The site on this ferredoxin subunit of a betaproteobacterial 3-phenylpropionate/cinnamic acid dioxygenase poses a mixed chemical problem. An exposed strand offers backbone hydrogen bonds, hydrophobic side chains lie beside it, and the surrounding loops carry both positive and negative charges. The binder, an antibody Fv, has to accommodate all three features.

Target sequence: MALHKVCKVGDVPEGGCFRAEVDGMPALAVFHVDQGYFVMNDTCSHGEASLSEGEIEDGQVECPWHNARFCIKTGEALTFPAVEPQKVYRIKLVDDDIMVEE

Starting design: VH: QVQLQESGPGLVKPSETLSLTCTVSGFSSNDNWDHWVRQAPGKGLEWLGVIFNDIMEKYNTPFTSRLTISVDTSKNQFSLKLSSVTAADTAVYYCARNNPILGEHWGQGTLVTVSS VL: EIVLTQSPDFQSVTPKEKVTITCRASQSVSNKLHWYQQKPDQSPKLLIKHVSTLESGIPSRFSGSGSGTDFTLTINSLEAEDAATYYCQQSTHARPTFGQGTKLEIK

Co-folded model of the target and the binder:
């Protein structure tokens, strides 16, 4: 199990998203919703859009190019045209550091 | 309707691992915030950590190196393992569920004594 | 990291009195401040969530107020069954914390 520091809790606005760059990993979208932190690949599984630039509503993020919606907590594809789930990461908060497990 | 029940040994020797399981019944939700809280005799409440659906875990700072919370979704159970215990870990341990703040539902608590 | 300081630590009270317990946070917790009651040998019980919202089944003699860093739990016309320890708890960041507790005993 490898833990990678992604960012600090203070980098992620409440109800918002932070795009993180981690050596050796694809770009990550870090969400702060429902008082938890959730991480998925930033590149939308349907296309090349950045999910960190998408709108967040009701625990879902909407891809800005094609309006596909994904569940932030699970990565589940919720609306057409998305059919492939978004890769999500297991998260461990260590003090103020958001760590992901690869 | 919702019930949480802690189970595990009531006596643990110093330096060993304290292991508890919380079994949840009468609950139907896709979003499970599973907490452990403890209370040393005569002392206040101390939050230990939380796990959300085996996806996100966080721990109180003093316990980061010794505490693991895990989930078995097939049995509707979550567990606590606290390594390298000392007498300071003697406490009543509570499990709690649902809501990221702290659960609306609590177990009855189980006393764990750390003694030779 | 957010410290909650309750006052008083202990109070001996008479039935039918109005009782006030305060909770001060070391930094703003917005409205994410909650109150718990714990009777001897029982698990904690959520009384009030988000400063002032009574949990289902909680008597109306309990009320909460405040904002930011200063919060109050009020028991109007105390009953003997209210003898317990009361905790405030905040939920604004990655680590929830509890106040140290306020113990109410009947005179």
């Amino acid at each position: 199990m490898a833990l990678h520091k992604v960012c600090k809790v203070g980098d992620v606005p409440e109800g918002g998203c932070f795009r993180a760059e981690v050596d050796g990993m694809p770009a990550l979208a870090v969400f702060h919703v429902d008082q938890g932190y959730f991480v998925m690949n930033d590149t939308c599984s349907h296309g090349e859009a950045s999910l960190s630039e998408g709108e967040i509503e009701d625990g879902q993020v909407e891809c800005p190019w094609h309006n596909a919606r994904f569940c932030i907590k699970t990565g589940e594809a919720l609306t057409f045209p998305a059919v492939e789930p978004q890769k999500v990461y297991r998260i461990k908060l260590v003090d103020d550091d958001i760590m992901v497990e690869e | 309707q919702v019930q949480l029940q802690e189970s595990g040994p009531g006596l643990v020797k110093p330096s060993e691992t304290l292991s508890l399981t919380c079994t949840v019944s009468g609950f139907s939700s896709n979003d499970n915030w599973d907490h452990w809280v403890r209370q040393a005799p005569g002392k206040g409440l101390e939050w230990l950590g939380v796990i959300f659906n085996d996806i996100m875990e966080k721990y109180n700072t003093p316990f980061t190196s010794r505490l693991t919370i895990s989930v078995d979704t097939s049995k509707n159970q979550f567990s606590l393992k606290l390594s390298s215990v000392t007498a300071a870990d003697t406490a009543v341990y509570y499990c709690a569920r649902n809501n990221p703040i702290l659960g609306e539902h609590w177990g009855q608590g189980t006393l764990v004594t750390v003694s030779s | 990291e957010i410290v909650l300081t309750q006052s008083p630590d202990f109070q001996s009270v008479t039935p039918k009195e109005k009782v006030t317990i305060t909770c001060r946070a070391s930094q703003s917790v917005s409205n994410k401040l909650h109150w718990y009651q714990q009777k001897p040998d029982q698990s904690p019980k959520l009384l009030i969530k988000h400063v002032s919202t009574l949990e289902s089944g909680i008597p109306s003699r309990f009320s909460g107020s405040g904002s930011g860093t200063d919060f109050t739990l009020t028991i109007n016309s105390l009953e003997a069954e209210d003898a317990a320890t009361y905790y405030c708890q905040q939920s604004t960041h990655a680590r929830p914390t509890f106040g140290q507790g306020t113990k109410l005993e009947i005179k």

Nothing here was measured, and structures and outcomes alike are computed predictions. Numbering runs sequentially along each chain and follows no antibody scheme. Each step edits the running best and is compared with it.

At the start, heavy-chain CDR-H2 runs along target R90 to L93, while heavy-chain W33 and F52 rest against target F38. Salt bridges join heavy-chain D31 to target K73 and light-chain K32 to target E14.

## Light-chain position 96

Owing to light-chain P96→N, the modelled complex strengthens, and the edit is carried forward. Neither residue at this CDR-L3 position holds a steady contact with the target. Elsewhere, heavy-chain W33 now meets target Q35 and heavy-chain M56 meets target G36, so the benefit may be indirect, perhaps through relaxing the loop.

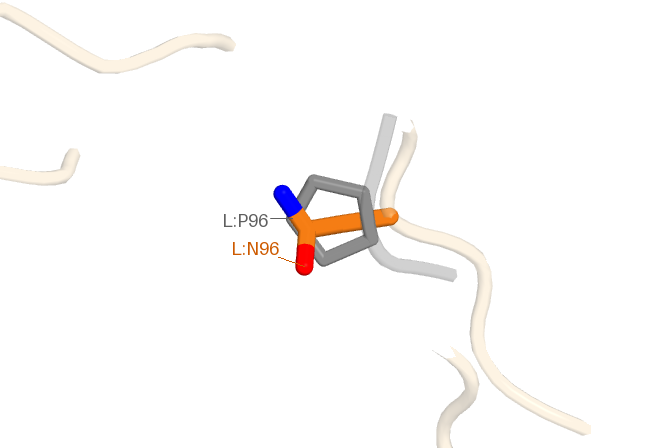
Light-chain P96→N, with the old side chain gray and the new one orange; target residues, blue in close-ups, are too distant to appear here. Only one of the repeated predictions is pictured each time, with dashes for its possible hydrogen bonds; the description keeps to bonds found in a majority of the models.

## Heavy-chain position 33

Variant heavy-chain W33→T has far lower predicted affinity than the running best. The CDR-H1 tryptophan covers target Q35, G36 and F38, whereas the threonine variant cannot be placed reliably. A small polar side chain presumably cannot replace the broad indole surface.

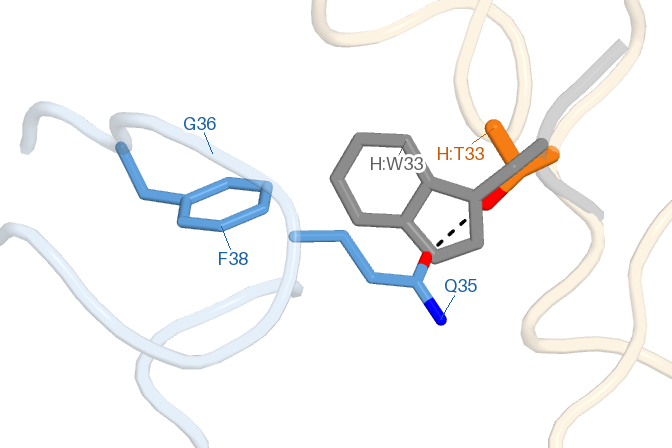
Heavy-chain W33→T beside target Q35, G36 and F38.

## Heavy-chain positions 55 and 57

For the heavy-chain I55→Y/E57→G variant, binding is predicted to deteriorate sharply. Both original CDR-H2 residues pair with the target backbone, I55 at I91 and E57 at I91 and L93. I55 also touches target F38, while E57 forms a salt bridge with target R90 and lies against K92. The variant has no dependable binding mode. Glycine removes the charge and may loosen the pairing, but this step cannot apportion the loss.

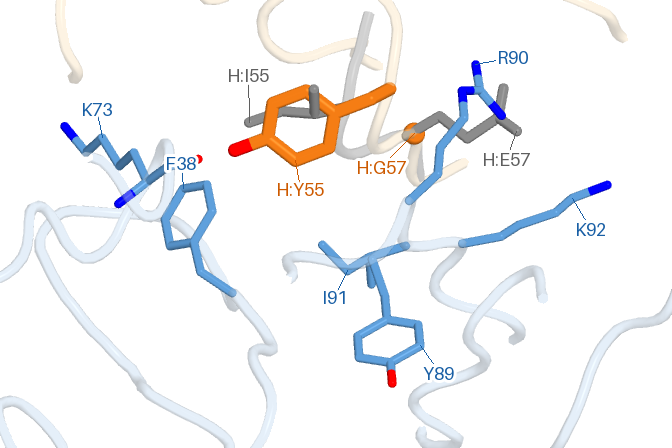
Heavy-chain I55→Y/E57→G laid onto the earlier design's pose, with target F38, K73 and Y89 to K92.

## Heavy-chain positions 55 and 59

What heavy-chain I55→W/Y59→E does is greatly reduce predicted binding. In the running best, these CDR-H2 side chains lie against target F38 and K92, respectively; afterwards, no convincing complex emerges. Tryptophan may be too bulky beside the paired strand, although the two edits are confounded.

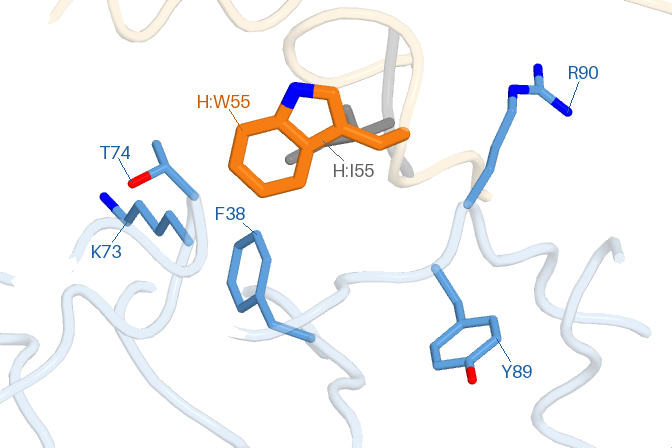
Heavy-chain I55→W with target F38, K73, T74, Y89 and R90.

## Heavy-chain position 31

As for heavy-chain D31→P, the variant is expected to bind far more loosely. By now this CDR-H1 aspartate only grazes target K73, so that contact hardly explains why the variant lacks a well-defined placement. Proline may instead distort the loop that presents heavy-chain W33.

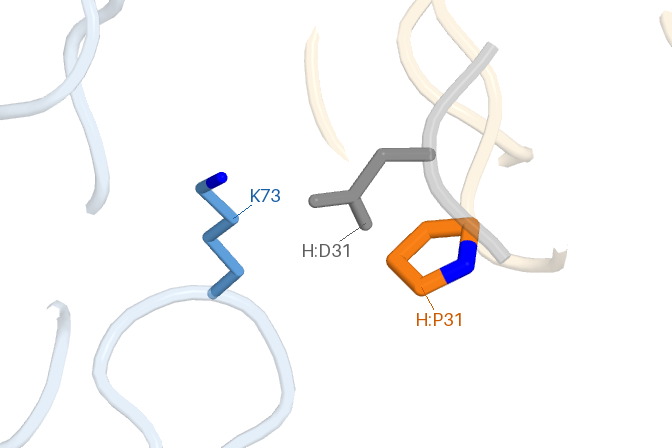
Heavy-chain D31→P near target K73.

## Heavy-chain position 55

Owing to heavy-chain I55→Y alone, the modelled complex weakens greatly. The backbone hydrogen bond to target I91 survives, but the side chain exchanges target F38 for T74, suggesting that the ring does not fit where isoleucine sits. This edit could by itself account for the earlier loss with heavy-chain I55→Y/E57→G.

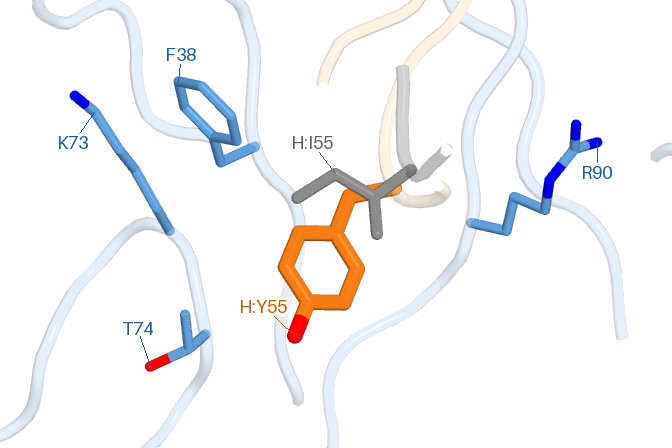
Heavy-chain I55→Y among target F38, K73, T74 and R90.

## Light-chain position 32

Variant light-chain K32→H has a predicted affinity similar to that of the running best and is not retained. In CDR-L1, the salt bridge to target E14 becomes a hydrogen bond, and histidine reaches target Q35. Heavy-chain W33 loses Q35, but new hydrogen bonds link light-chain S91 to that residue and heavy-chain K58 to the backbone of target D95. Gains and losses apparently cancel.

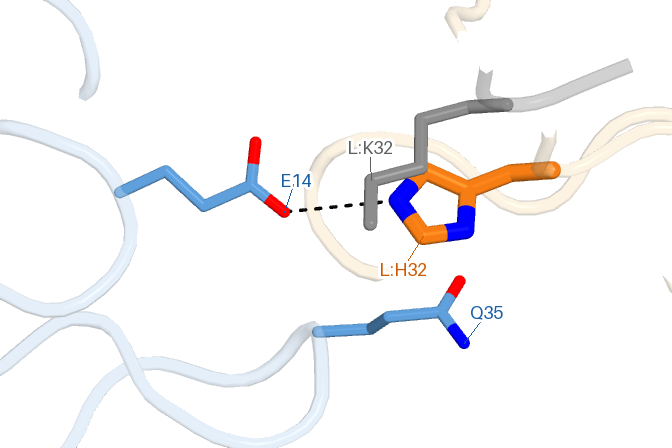
Light-chain K32→H with target E14 and Q35.

## Heavy-chain position 56

For the heavy-chain M56→L variant, predicted binding deteriorates. The CDR-H2 methionine spans target G36, I91 and L93; leucine keeps the first two and adds Y37 and F38, but loses L93. The reach of an unbranched, flexible side chain may matter more than these added neighbours.

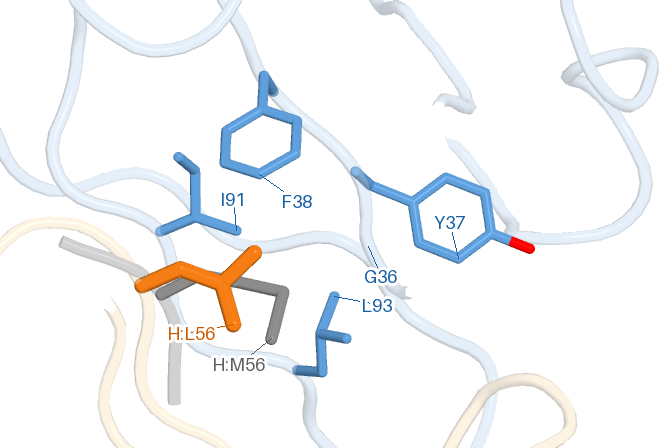
Heavy-chain M56→L among target G36, Y37, F38, I91 and L93.

## Heavy-chain position 59

The effect of heavy-chain Y59→E alone is to reduce predicted binding. Tyrosine lies against target K92, and glutamate forms a salt bridge with it instead. Charged groups pay a price for shedding water, so the new pair plausibly offers less than an aromatic ring against the lysine.

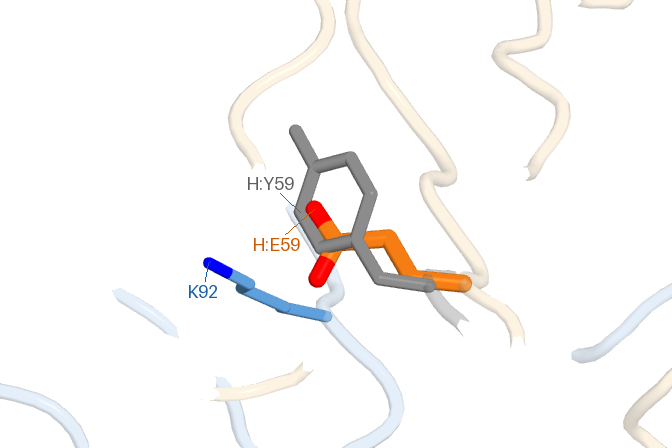
Heavy-chain Y59→E beside target K92.

## Heavy-chain positions 52 and 56

With heavy-chain F52→M/M56→F, the Fv is expected to bind much like the running best, which stays unchanged. Within CDR-H2, position 52 keeps target K73 but loses F38, while position 56 keeps target G36, I91 and L93 and adds Y37. Each edit may be neutral, or one may offset the other.

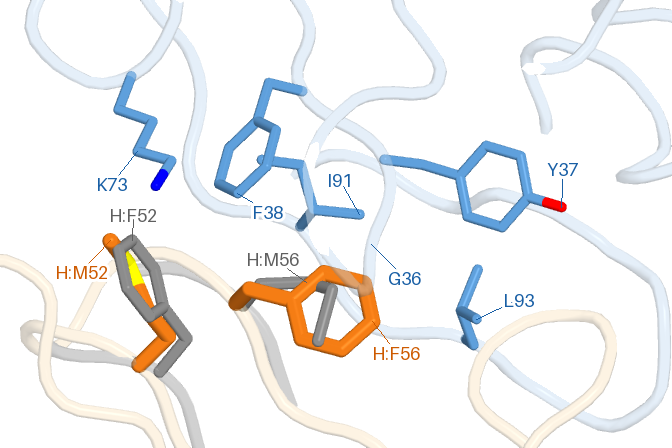
Heavy-chain F52→M/M56→F with target G36, Y37, F38, K73, I91 and L93.

## Heavy-chain position 55 revisited

Owing to heavy-chain I55→N, the computed complex weakens severely. Isoleucine provides packing against target F38 and backbone pairing with I91, whereas the asparagine variant finds no reliable arrangement. Since asparagine is similar in size but polar, and the large aromatics also fare badly, the position seems to need both compactness and hydrophobicity.

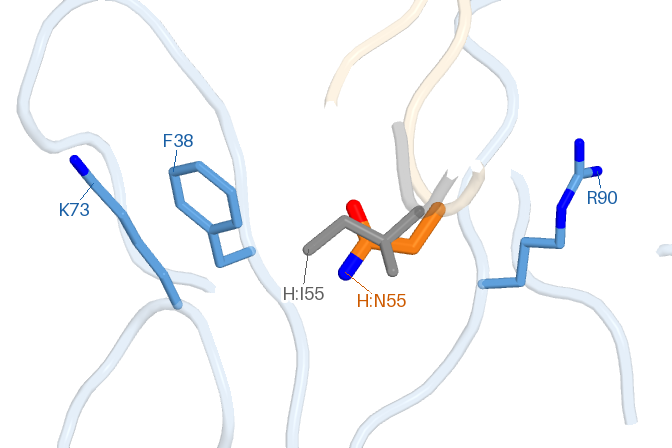
Heavy-chain I55→N near target F38, K73 and R90.

## Heavy-chain positions 52 and 102

Variant heavy-chain F52→Y/L102→E has higher predicted affinity and becomes the running best. Tyrosine preserves the ring's contacts with target F38 and K73, and position 102 in CDR-H3 has no persistent target partner before or after. The only new contact brings heavy-chain D31 near the like-charged target D34. The contacts therefore do not explain the gain, and neither edit can be credited alone.

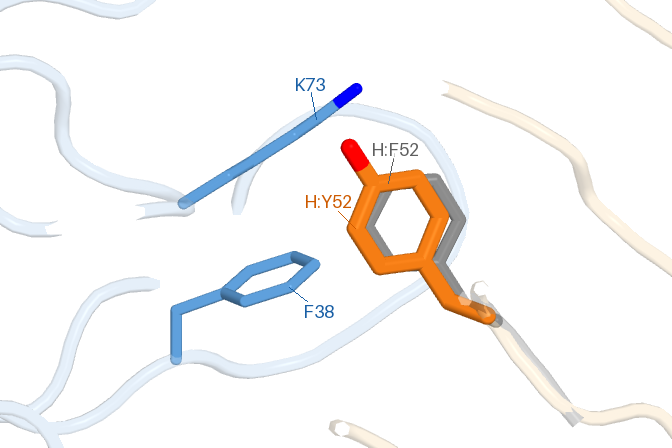
Heavy-chain F52→Y against target F38 and K73.

## Heavy-chain position 58

For the heavy-chain K58→M variant, predicted binding persists essentially unchanged, and lysine is kept. Both CDR-H2 side chains touch target L93, but methionine gives up a hydrogen bond to the backbone of target Q35. That bond appears dispensable as long as the packing remains.

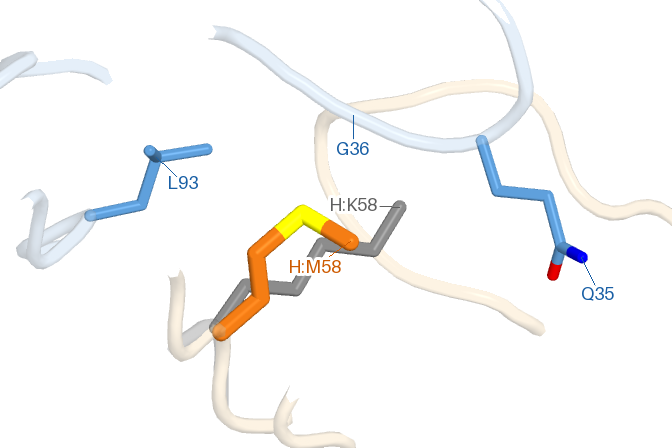
Heavy-chain K58→M with target Q35, G36 and L93.

## Heavy-chain position 56 revisited

What heavy-chain M56→Y does is cut predicted binding sharply. Tyrosine keeps methionine's current partners, target G36, Y37, I91 and L93, and adds F38. However, heavy-chain W33 loses target G36, and heavy-chain K58 loses its hydrogen bond to target Q35. Phenylalanine is tolerated here, albeit alongside heavy-chain F52→M, so the hydroxyl, or a ring combined with heavy-chain Y52, may crowd the site.

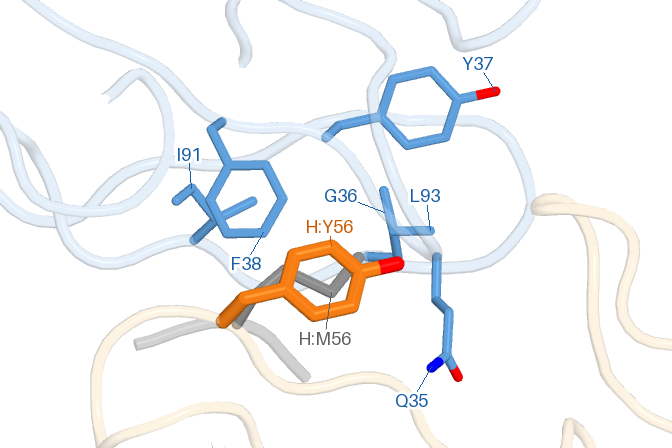
Heavy-chain M56→Y among target Q35 to F38, I91 and L93.

## Light-chain position 93

As for light-chain H93→G, the variant is expected to bind more tightly, and the edit is kept. The CDR-L3 histidine makes no lasting target contact, and glycine only brushes target Q35 and Y37. Nearby, light-chain S91 gains packing and N96 a hydrogen bond with target Q35, while light-chain A94 meets target V9. Heavy-chain N98 loses its hydrogen bond to Q35, and heavy-chain D31 no longer lies close to target D34. Removing the side chain probably lets the loop settle against the target.

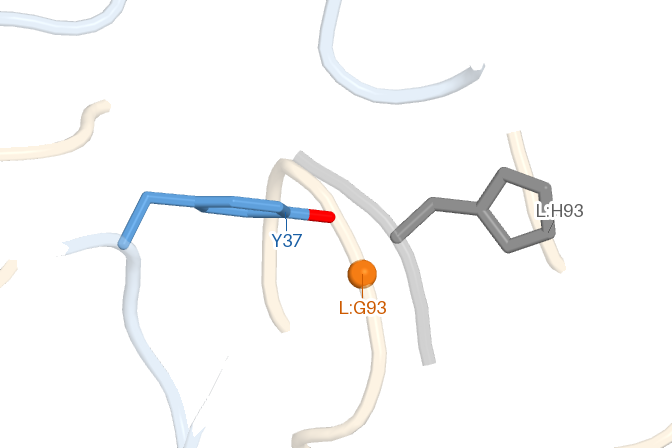
Light-chain H93→G near target Y37.

## What the site favors

The best design overall combines light-chain H93→G/P96→N with heavy-chain F52→Y/L102→E. Its predicted binding is far better than that of the start, and its interface is modelled with confidence.

Final design: VH: QVQLQESGPGLVKPSETLSLTCTVSGFSSNDNWDHWVRQAPGKGLEWLGVIYNDIMEKYNTPFTSRLTISVDTSKNQFSLKLSSVTAADTAVYYCARNNPIEGEHWGQGTLVTVSS VL: EIVLTQSPDFQSVTPKEKVTITCRASQSVSNKLHWYQQKPDQSPKLLIKHVSTLESGIPSRFSGSGSGTDFTLTINSLEAEDAATYYCQQSTGARNTFGQGTKLEIK

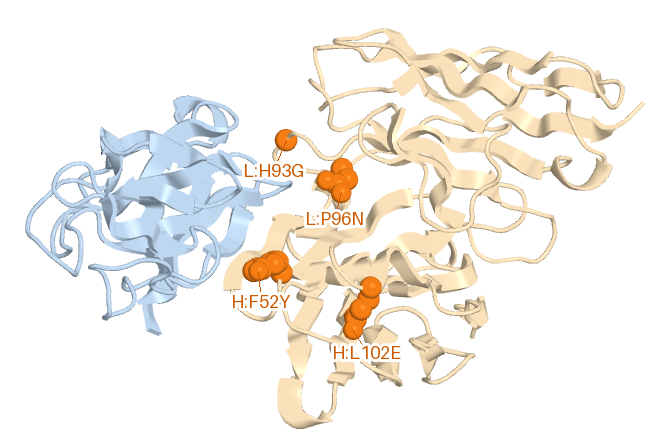
The whole final complex, with the target pale blue, the binder pale orange and side chains that differ from the start as orange spheres.

The predictions favor a heavy-chain CDR-H2 that pairs with the backbone of target I91 and L93, with acidic D54 and E57 facing target R90, although neither charge is tested alone. Around target F38, they favor a broad aromatic at heavy-chain 33, a compact hydrophobe at 55 and a flexible one at 56 that reaches target L93. Tyrosine suits heavy-chain 52 and 59, each against a target lysine. Heavy-chain 58 and light-chain 32 tolerate the replacements tried, and light-chain CDR-L3 does best with glycine at 93 and asparagine at 96, near target Q35.

On the heavy chain, the predictions argue against proline at 31, a small residue at 33, bulky or polar residues at 55, leucine or tyrosine at 56, and trading the ring at 59 for a salt bridge.